Researcher: The target is the YokE-like PH domain-containing protein from Bacillus weihaiensis: MKVLANLPYITISRTIQDNIQHHIEEEHTLILSHQYVSSSLESFFLEEVLDMSYRFFSGQLGIFYLHTTKGMFSYKVKQSPENFIQAFKQLR

The starting nanobody, numbered sequentially along its chain, is: EVQLVESGGGVVQPGGSLRLSCVASRITVGSRSMAWYRQTPGNQRDWLATIYKDGSLYYADSVKGRFTVSRDNAKNTVYLQMNSLRPEDTALYYCRDFKDNYWGQGTLVTVSS

Predicted complex (target, then binder):
Amino acid sequence: MKVLANLPYITISRTIQDNIQHHIEEEHTLILSHQYVSSSLESFFLEEVLDMSYRFFSGQLGIFYLHTTKGMFSYKVKQSPENFIQAFKQLR
Amino acid sequence: EVQLVESGGGVVQPGGSLRLSCVASRITVGSRSMAWYRQTPGNQRDWLATIYKDGSLYYADSVKGRFTVSRDNAKNTVYLQMNSLRPEDTALYYCRDFKDNYWGQGTLVTVSS
Repeated sequence: MKVLANLPYITISRTIQDNIQHHIEEEHTLILSHQYVSSSLESFFLEEVLDMSYRFFSGQLGIFYLHTTKGMFSYKVKQSPENFIQAFKQLR
Repeated sequence: EVQLVESGGGVVQPGGSLRLSCVASRITVGSRSMAWYRQTPGNQRDWLATIYKDGSLYYADSVKGRFTVSRDNAKNTVYLQMNSLRPEDTALYYCRDFKDNYWGQGTLVTVSS
């Protein structure tokens, strides 16, 4: 599988230890290939991907939206997804 | 030629409501995934809401609970009901067809006191 572009994203989980809430941030990667857009948990054929969009809030955190025939999926990102989006557009 | 024509924009006070319409020609909205976006000057278009071909509805967090997307297949029209409007909702609002990537011309919504 040839990786054409990637986009780091994060997940945040909560754990409770000794009645203290802890937040754990984990980094993952969306991968674009000729056949797929893949996350750590799922893959979509390129034909299933209808569009990609995003919105940044203040600071460095944003939401990347993946619109598919199976619904909308969102990913928290700390960097601009523009290069990933442009690479996808070039395959269409 | 396919056209998507948005209407229903205007000036409204904070807390007010508007319903936007997107009338399609030469495509059938009921057989397509359709979406609403908005754009402020100098920024990219922001996704707001989608009604998928199968009828599933999805909303951006910024509008969830305040905006409702729907369609009327007999009128070949997609609607965006906007309630509890805020000044930050001021924008040019666009309708979009995902299948063939058609966009409308937009309708302006201004929320000001």

Modeller: Every structure and binding change here is a model's prediction, not a measurement.

Researcher: The first step is S33F, in the nanobody's CDR1, where serine only grazes the target's L50. What happens?

Modeller: The modelled interaction gets much stronger, and this becomes the running best. F33 packs against target L50 and T69, so the ring probably fills space that serine leaves empty. The binder's Y52 also trades its hydrogen bond to target H67 for one to the T68 backbone and gains packing on T68 and T69. Binder R96 stops packing on target D51 but keeps their salt bridge.

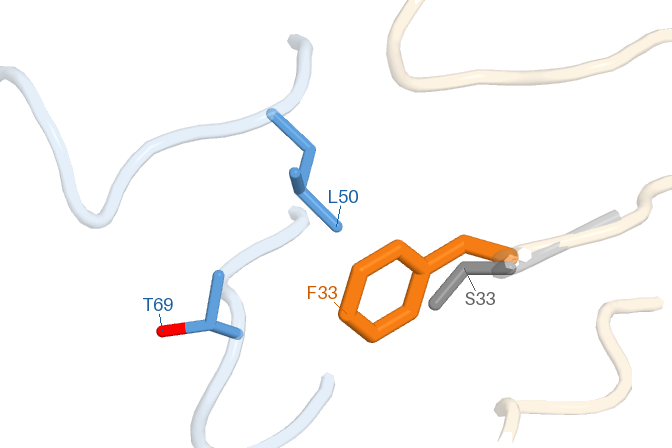
S33F, with the old side chain in gray, the new one in orange, and target L50 and T69 in blue. Here and below, any dashes link polar atoms that lie close in one sampled model; the description keeps to bonds found in a majority of the models.

Researcher: Next is F33T, replacing the ring that now lies against target L50 and T69.

Modeller: It ranks far lower, and the model cannot place the nanobody with confidence. Short, branched threonine presumably cannot cover the same surface. F33 stays.

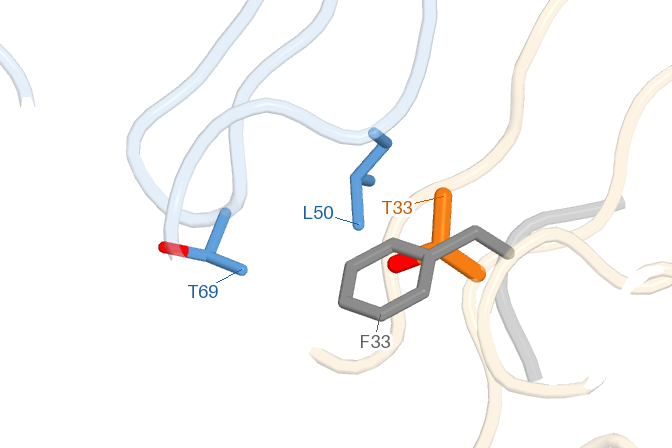
F33T beside target L50 and T69.

Researcher: What about R96Y in CDR3, where arginine forms the salt bridge with target D51?

Modeller: The calculation strongly disfavors it and gives no reliable pose. Tyrosine is uncharged, so the likely cost is leaving that aspartate without its positive partner.

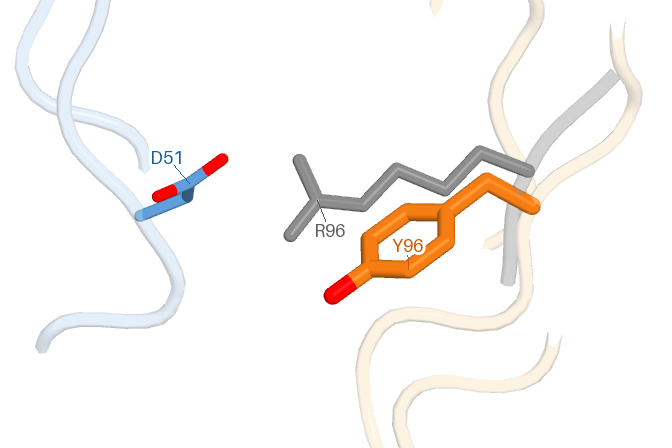
R96Y beside target D51.

Researcher: In CDR2, Y52 hydrogen-bonds to the backbone of target T68 and G71 and packs on T68, T69 and G71. How does Y52F fare?

Modeller: It is expected to reduce affinity sharply, and the binding arrangement becomes uncertain. Phenylalanine keeps the ring and lacks only the hydroxyl, which suggests that hydrogen bonding to the target's backbone is central here.

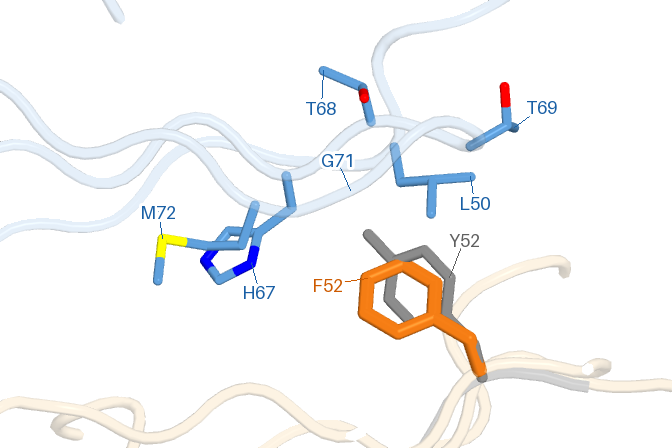
Y52F laid onto the earlier design's pose, with target T68, T69 and G71 among the residues drawn.

Researcher: F33Q puts an amide side chain in place of the ring touching target L50 and T69.

Modeller: That is predicted to be highly deleterious, with no dependable placement. Flexible, polar glutamine is probably a poor partner for the leucine's hydrocarbon surface.

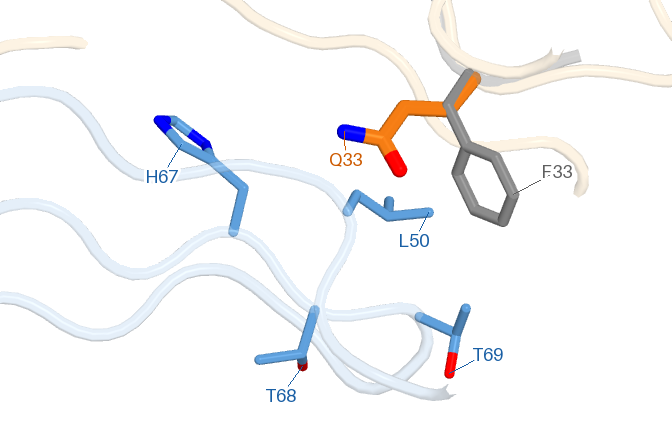
F33Q overlaid on the earlier design's pose, near target L50, H67, T68 and T69.

Researcher: And F33L, offering an aliphatic side chain to the same target pair, L50 and T69?

Modeller: Leucine also ranks far below the running best, without a convincing pose. Hydrophobicity alone seems insufficient, and the ring's flat shape may matter.

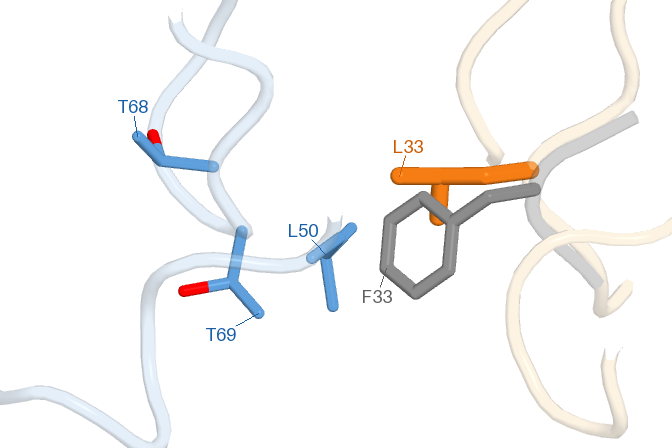
F33L with target L50, T68 and T69.

Researcher: Y52S changes the tyrosine that bonds to the target's backbone at T68 and G71 into a smaller hydroxyl-bearing residue.

Modeller: The modelled interaction gets much weaker, and the complex is no longer confidently predicted. Serine's hydroxyl probably falls short of that backbone, and there is no ring to pack with.

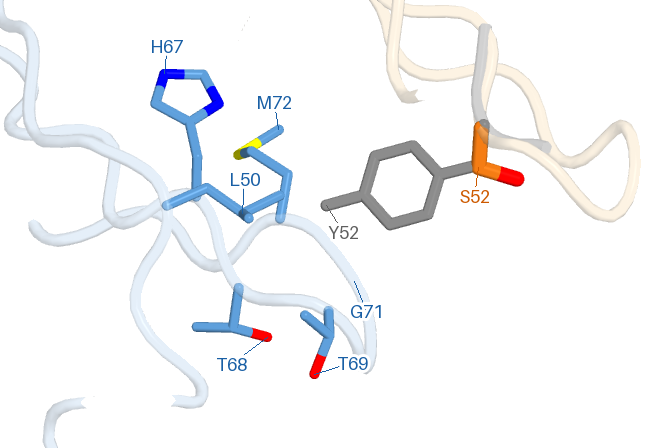
Y52S laid onto the earlier design's pose, near target T68, T69 and G71.

Researcher: Y58, also in CDR2, rests on target G71 and M72. What does Y58W do?

Modeller: It is heavily disfavored, leaving no trustworthy pose. Glycine lets a ring come close to the target's backbone, and the larger indole may not fit that snug position. Y58 is retained.

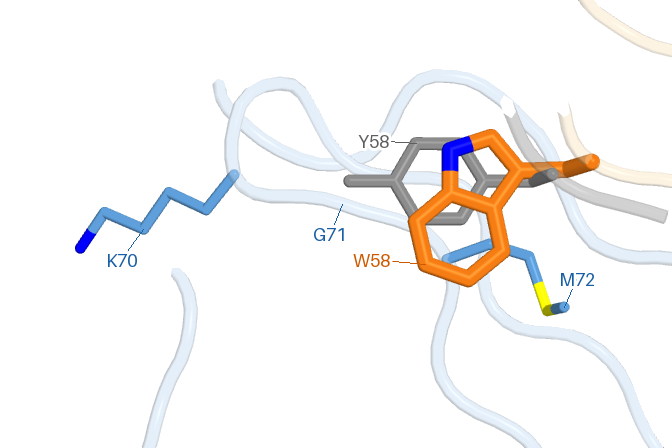
Y58W beside target K70, G71 and M72.

Researcher: R96K swaps one basic residue for another at the salt bridge with target D51.

Modeller: The replacement is predicted to be neutral. Lysine makes the same salt bridge, suggesting that positive charge matters more than arginine's particular shape. The running best keeps R96.

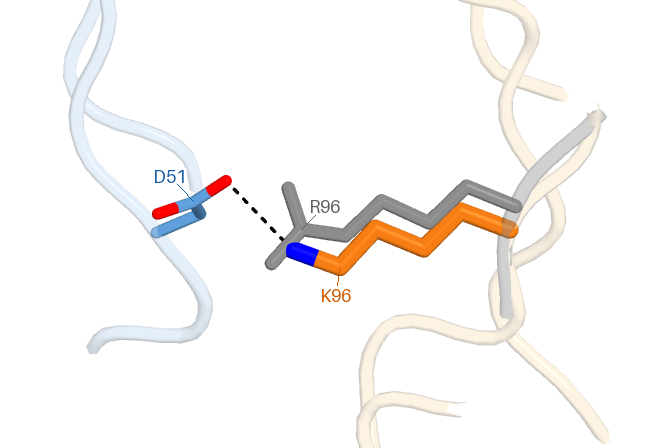
R96K beside target D51.

Researcher: What about Y52W, a larger aromatic where tyrosine packs on target T68, T69 and G71 and bonds to the backbone?

Modeller: It ranks much lower, and its placement is unresolved. Tryptophan can donate a hydrogen bond, but from a different point on a bulkier ring, so it probably cannot reproduce tyrosine's geometry.

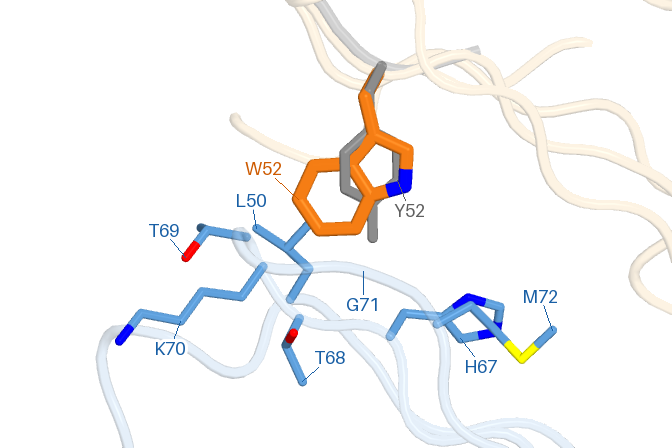
Y52W overlaid on the earlier design's pose, with target residues including T68, T69, K70 and G71.

Researcher: Y58F removes the hydroxyl from the ring lying on target G71 and M72.

Modeller: This is expected to reduce affinity, though less drastically than tryptophan there. F58 still packs on both target residues, so the contacts do not explain the loss. Tyrosine stays.

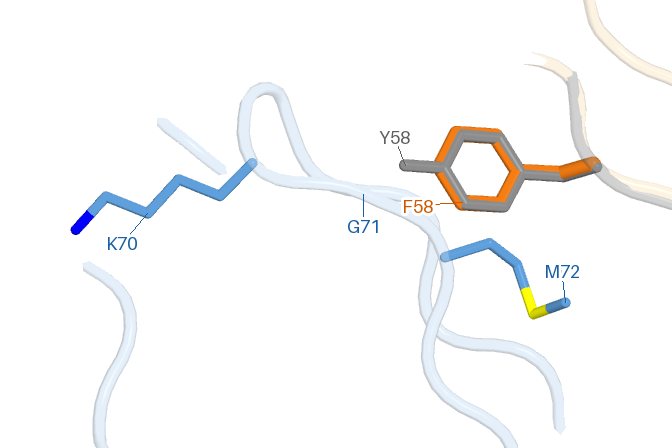
Y58F beside target K70, G71 and M72.

Researcher: R96E reverses the charge of the residue paired with target D51. How does that come out?

Modeller: The modelled interaction is far weaker, with no credible pose. Glutamate would face another carboxylate and likely be repelled. That fits lysine being tolerated while uncharged tyrosine is not.

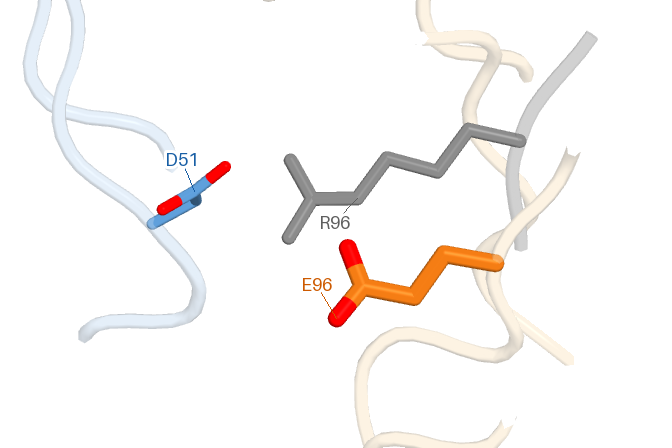
R96E beside target D51.

Researcher: Y52K offers an amine where tyrosine hydrogen-bonds to the backbone of target T68 and G71.

Modeller: The calculation disfavors it by a wide margin and cannot settle on a pose. Lysine can donate hydrogen bonds, but its flexible, charged side chain is probably a poor substitute for a hydroxyl held on a rigid ring.

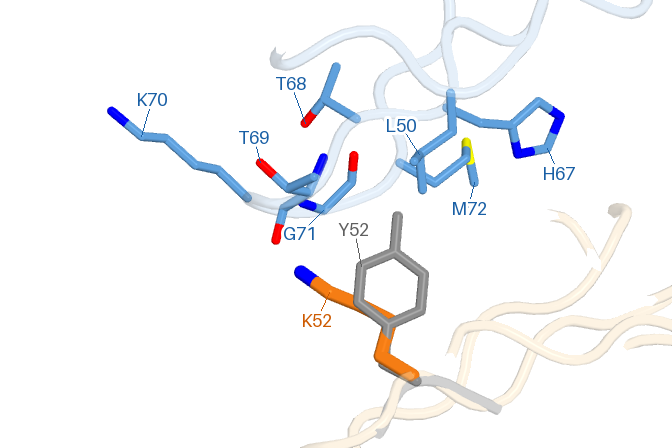
Y52K laid onto the earlier design's pose, near target T68, T69, K70 and G71.

Researcher: And Y52M, putting methionine where the ring packs against target T68, T69 and G71?

Modeller: A large drop in affinity is predicted, again with an uncertain arrangement. Methionine could supply some packing but has no side-chain hydrogen bond donor. The site appears to need both ring and hydroxyl, so Y52 remains.

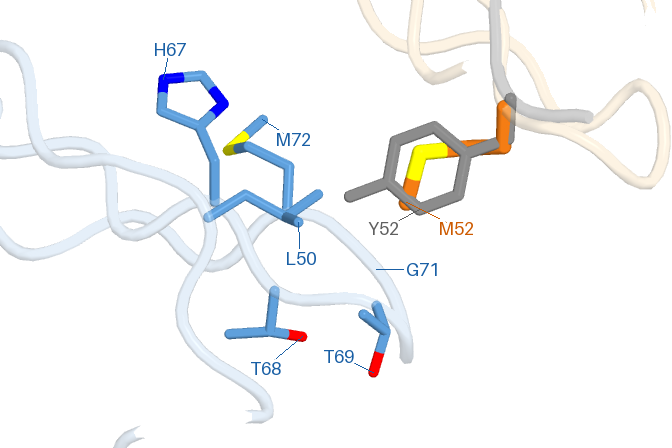
Y52M overlaid on the earlier design's pose, near target T68, T69 and G71.

Researcher: In CDR3, F98 packs on the target's strand residues L50, D51 and H67. What does F98M do?

Modeller: It is predicted to be beneficial and joins F33 in the running best. M98 keeps the packing on target L50 and H67 but no longer touches D51. A flexible side chain may fit there more comfortably, or crowd the charged aspartate less, though the contacts alone do not establish why.

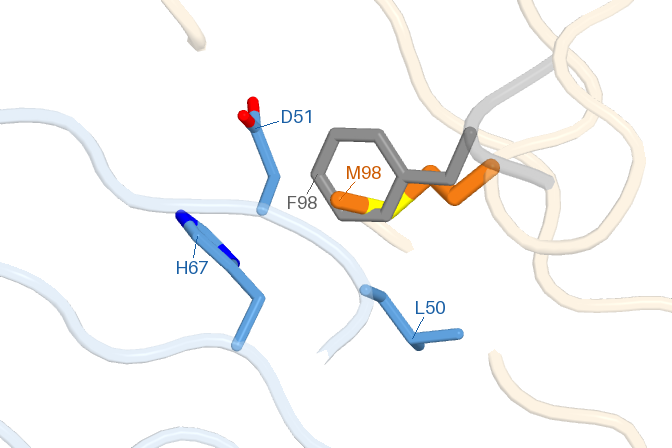
F98M with target L50, D51 and H67.

Researcher: With M98 in place, F33W enlarges the ring that sits against target L50 and T69.

Modeller: It ranks far below the running best, and no pose can be relied on. Being aromatic is apparently not enough; the indole may be too large for the space phenylalanine occupies.

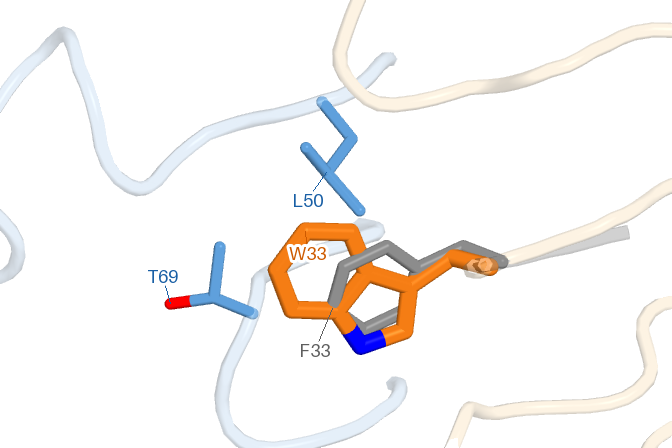
F33W beside target L50 and T69.

Researcher: F33N brings a short amide to that contact with target L50 and T69.

Modeller: Asparagine is strongly disfavored, and the model is unsure where the nanobody sits. Like glutamine, it probably lacks the broad nonpolar face that suits this patch.

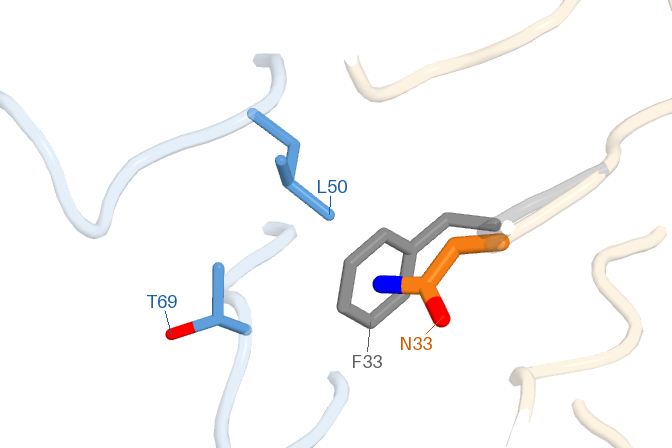
F33N laid onto the earlier design's pose, beside target L50 and T69.

Researcher: How about F33P, exchanging the aromatic ring on target L50 and T69 for proline's compact one?

Modeller: The modelled interaction gets weaker, though a pose survives. P33 packs on target L50 but not T69. Elsewhere, binder S62 loses contact with target R55, and binder K99 with L50. Reduced packing plausibly accounts for the drop, but it is unclear why proline fares better than leucine did. F33 is kept.

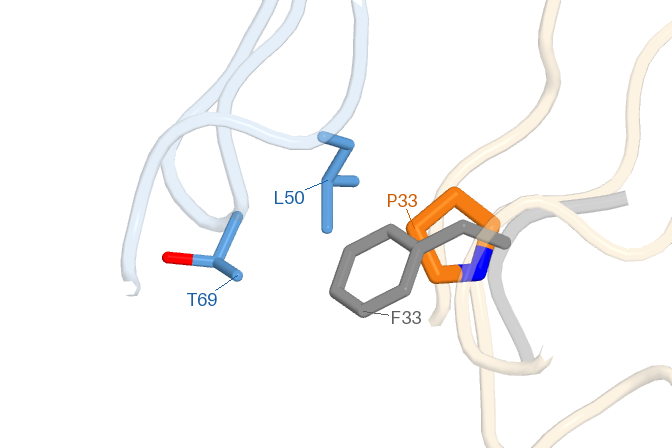
F33P beside target L50 and T69.

Researcher: What does R96K do alongside M98, with arginine still paired to target D51?

Modeller: It ranks about the same, so R96 stays. Lysine again holds the salt bridge. Binder M98 gains packing on target D51 and binder D46 forms a salt bridge with target R55, while binder R38 comes close to that same positive R55. These attractions and the repulsion may offset each other.

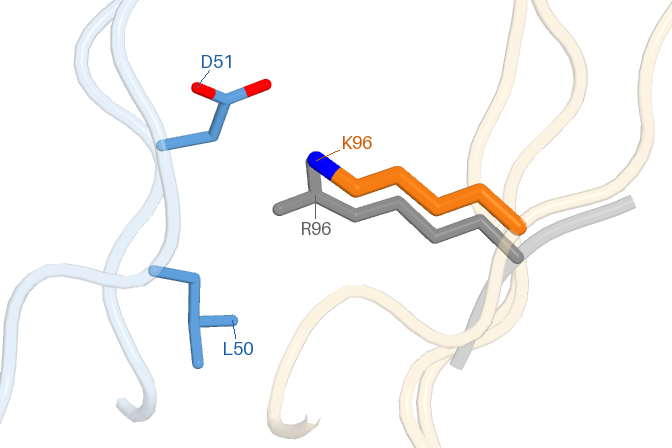
R96K with target L50 and D51.

Researcher: Which design comes out best overall?

Modeller: The one carrying S33F and F98M, which ranks far higher than the start and has a confidently predicted interface: EVQLVESGGGVVQPGGSLRLSCVASRITVGSRFMAWYRQTPGNQRDWLATIYKDGSLYYADSVKGRFTVSRDNAKNTVYLQMNSLRPEDTALYYCRDMKDNYWGQGTLVTVSS

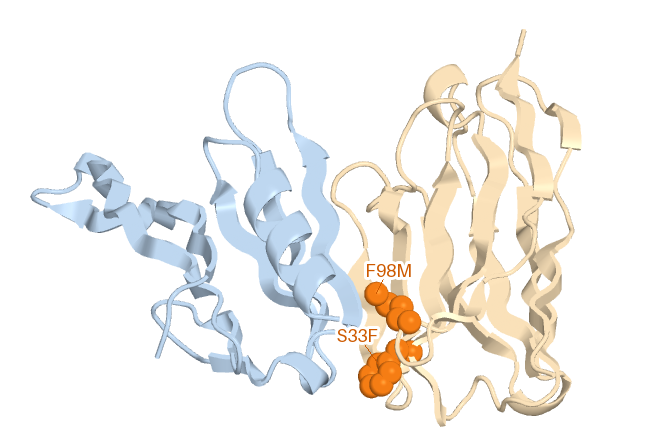
The whole final complex, with the target in pale blue, the binder in pale orange and the side chains that differ from the start as orange spheres.

Researcher: So what does this target want from a binder?

Modeller: The predictions favor close packing around the target's L50, with specific polar partners nearby. At binder position 33, phenylalanine spans L50 and T69 and is preferred to every smaller, larger or polar alternative tried. At 98, methionine is favored over phenylalanine against L50 and H67. Target D51 calls for a positive charge at binder position 96, either arginine or lysine.

The target's stretch from T68 to M72 favors tyrosines: binder Y52 for packing and backbone hydrogen bonds, and Y58 for lying on G71 and M72. The framework contributes too, although no step tests it. Binder W47 packs on target Y65, H67 and M72, while Y37, Q44 and D61 hydrogen-bond to target D51, E82 and Y65, respectively.

On these predictions, avoid tryptophan at binder positions 33, 52 and 58, removing the hydroxyl from Y52 or Y58, and losing or reversing the positive charge at 96.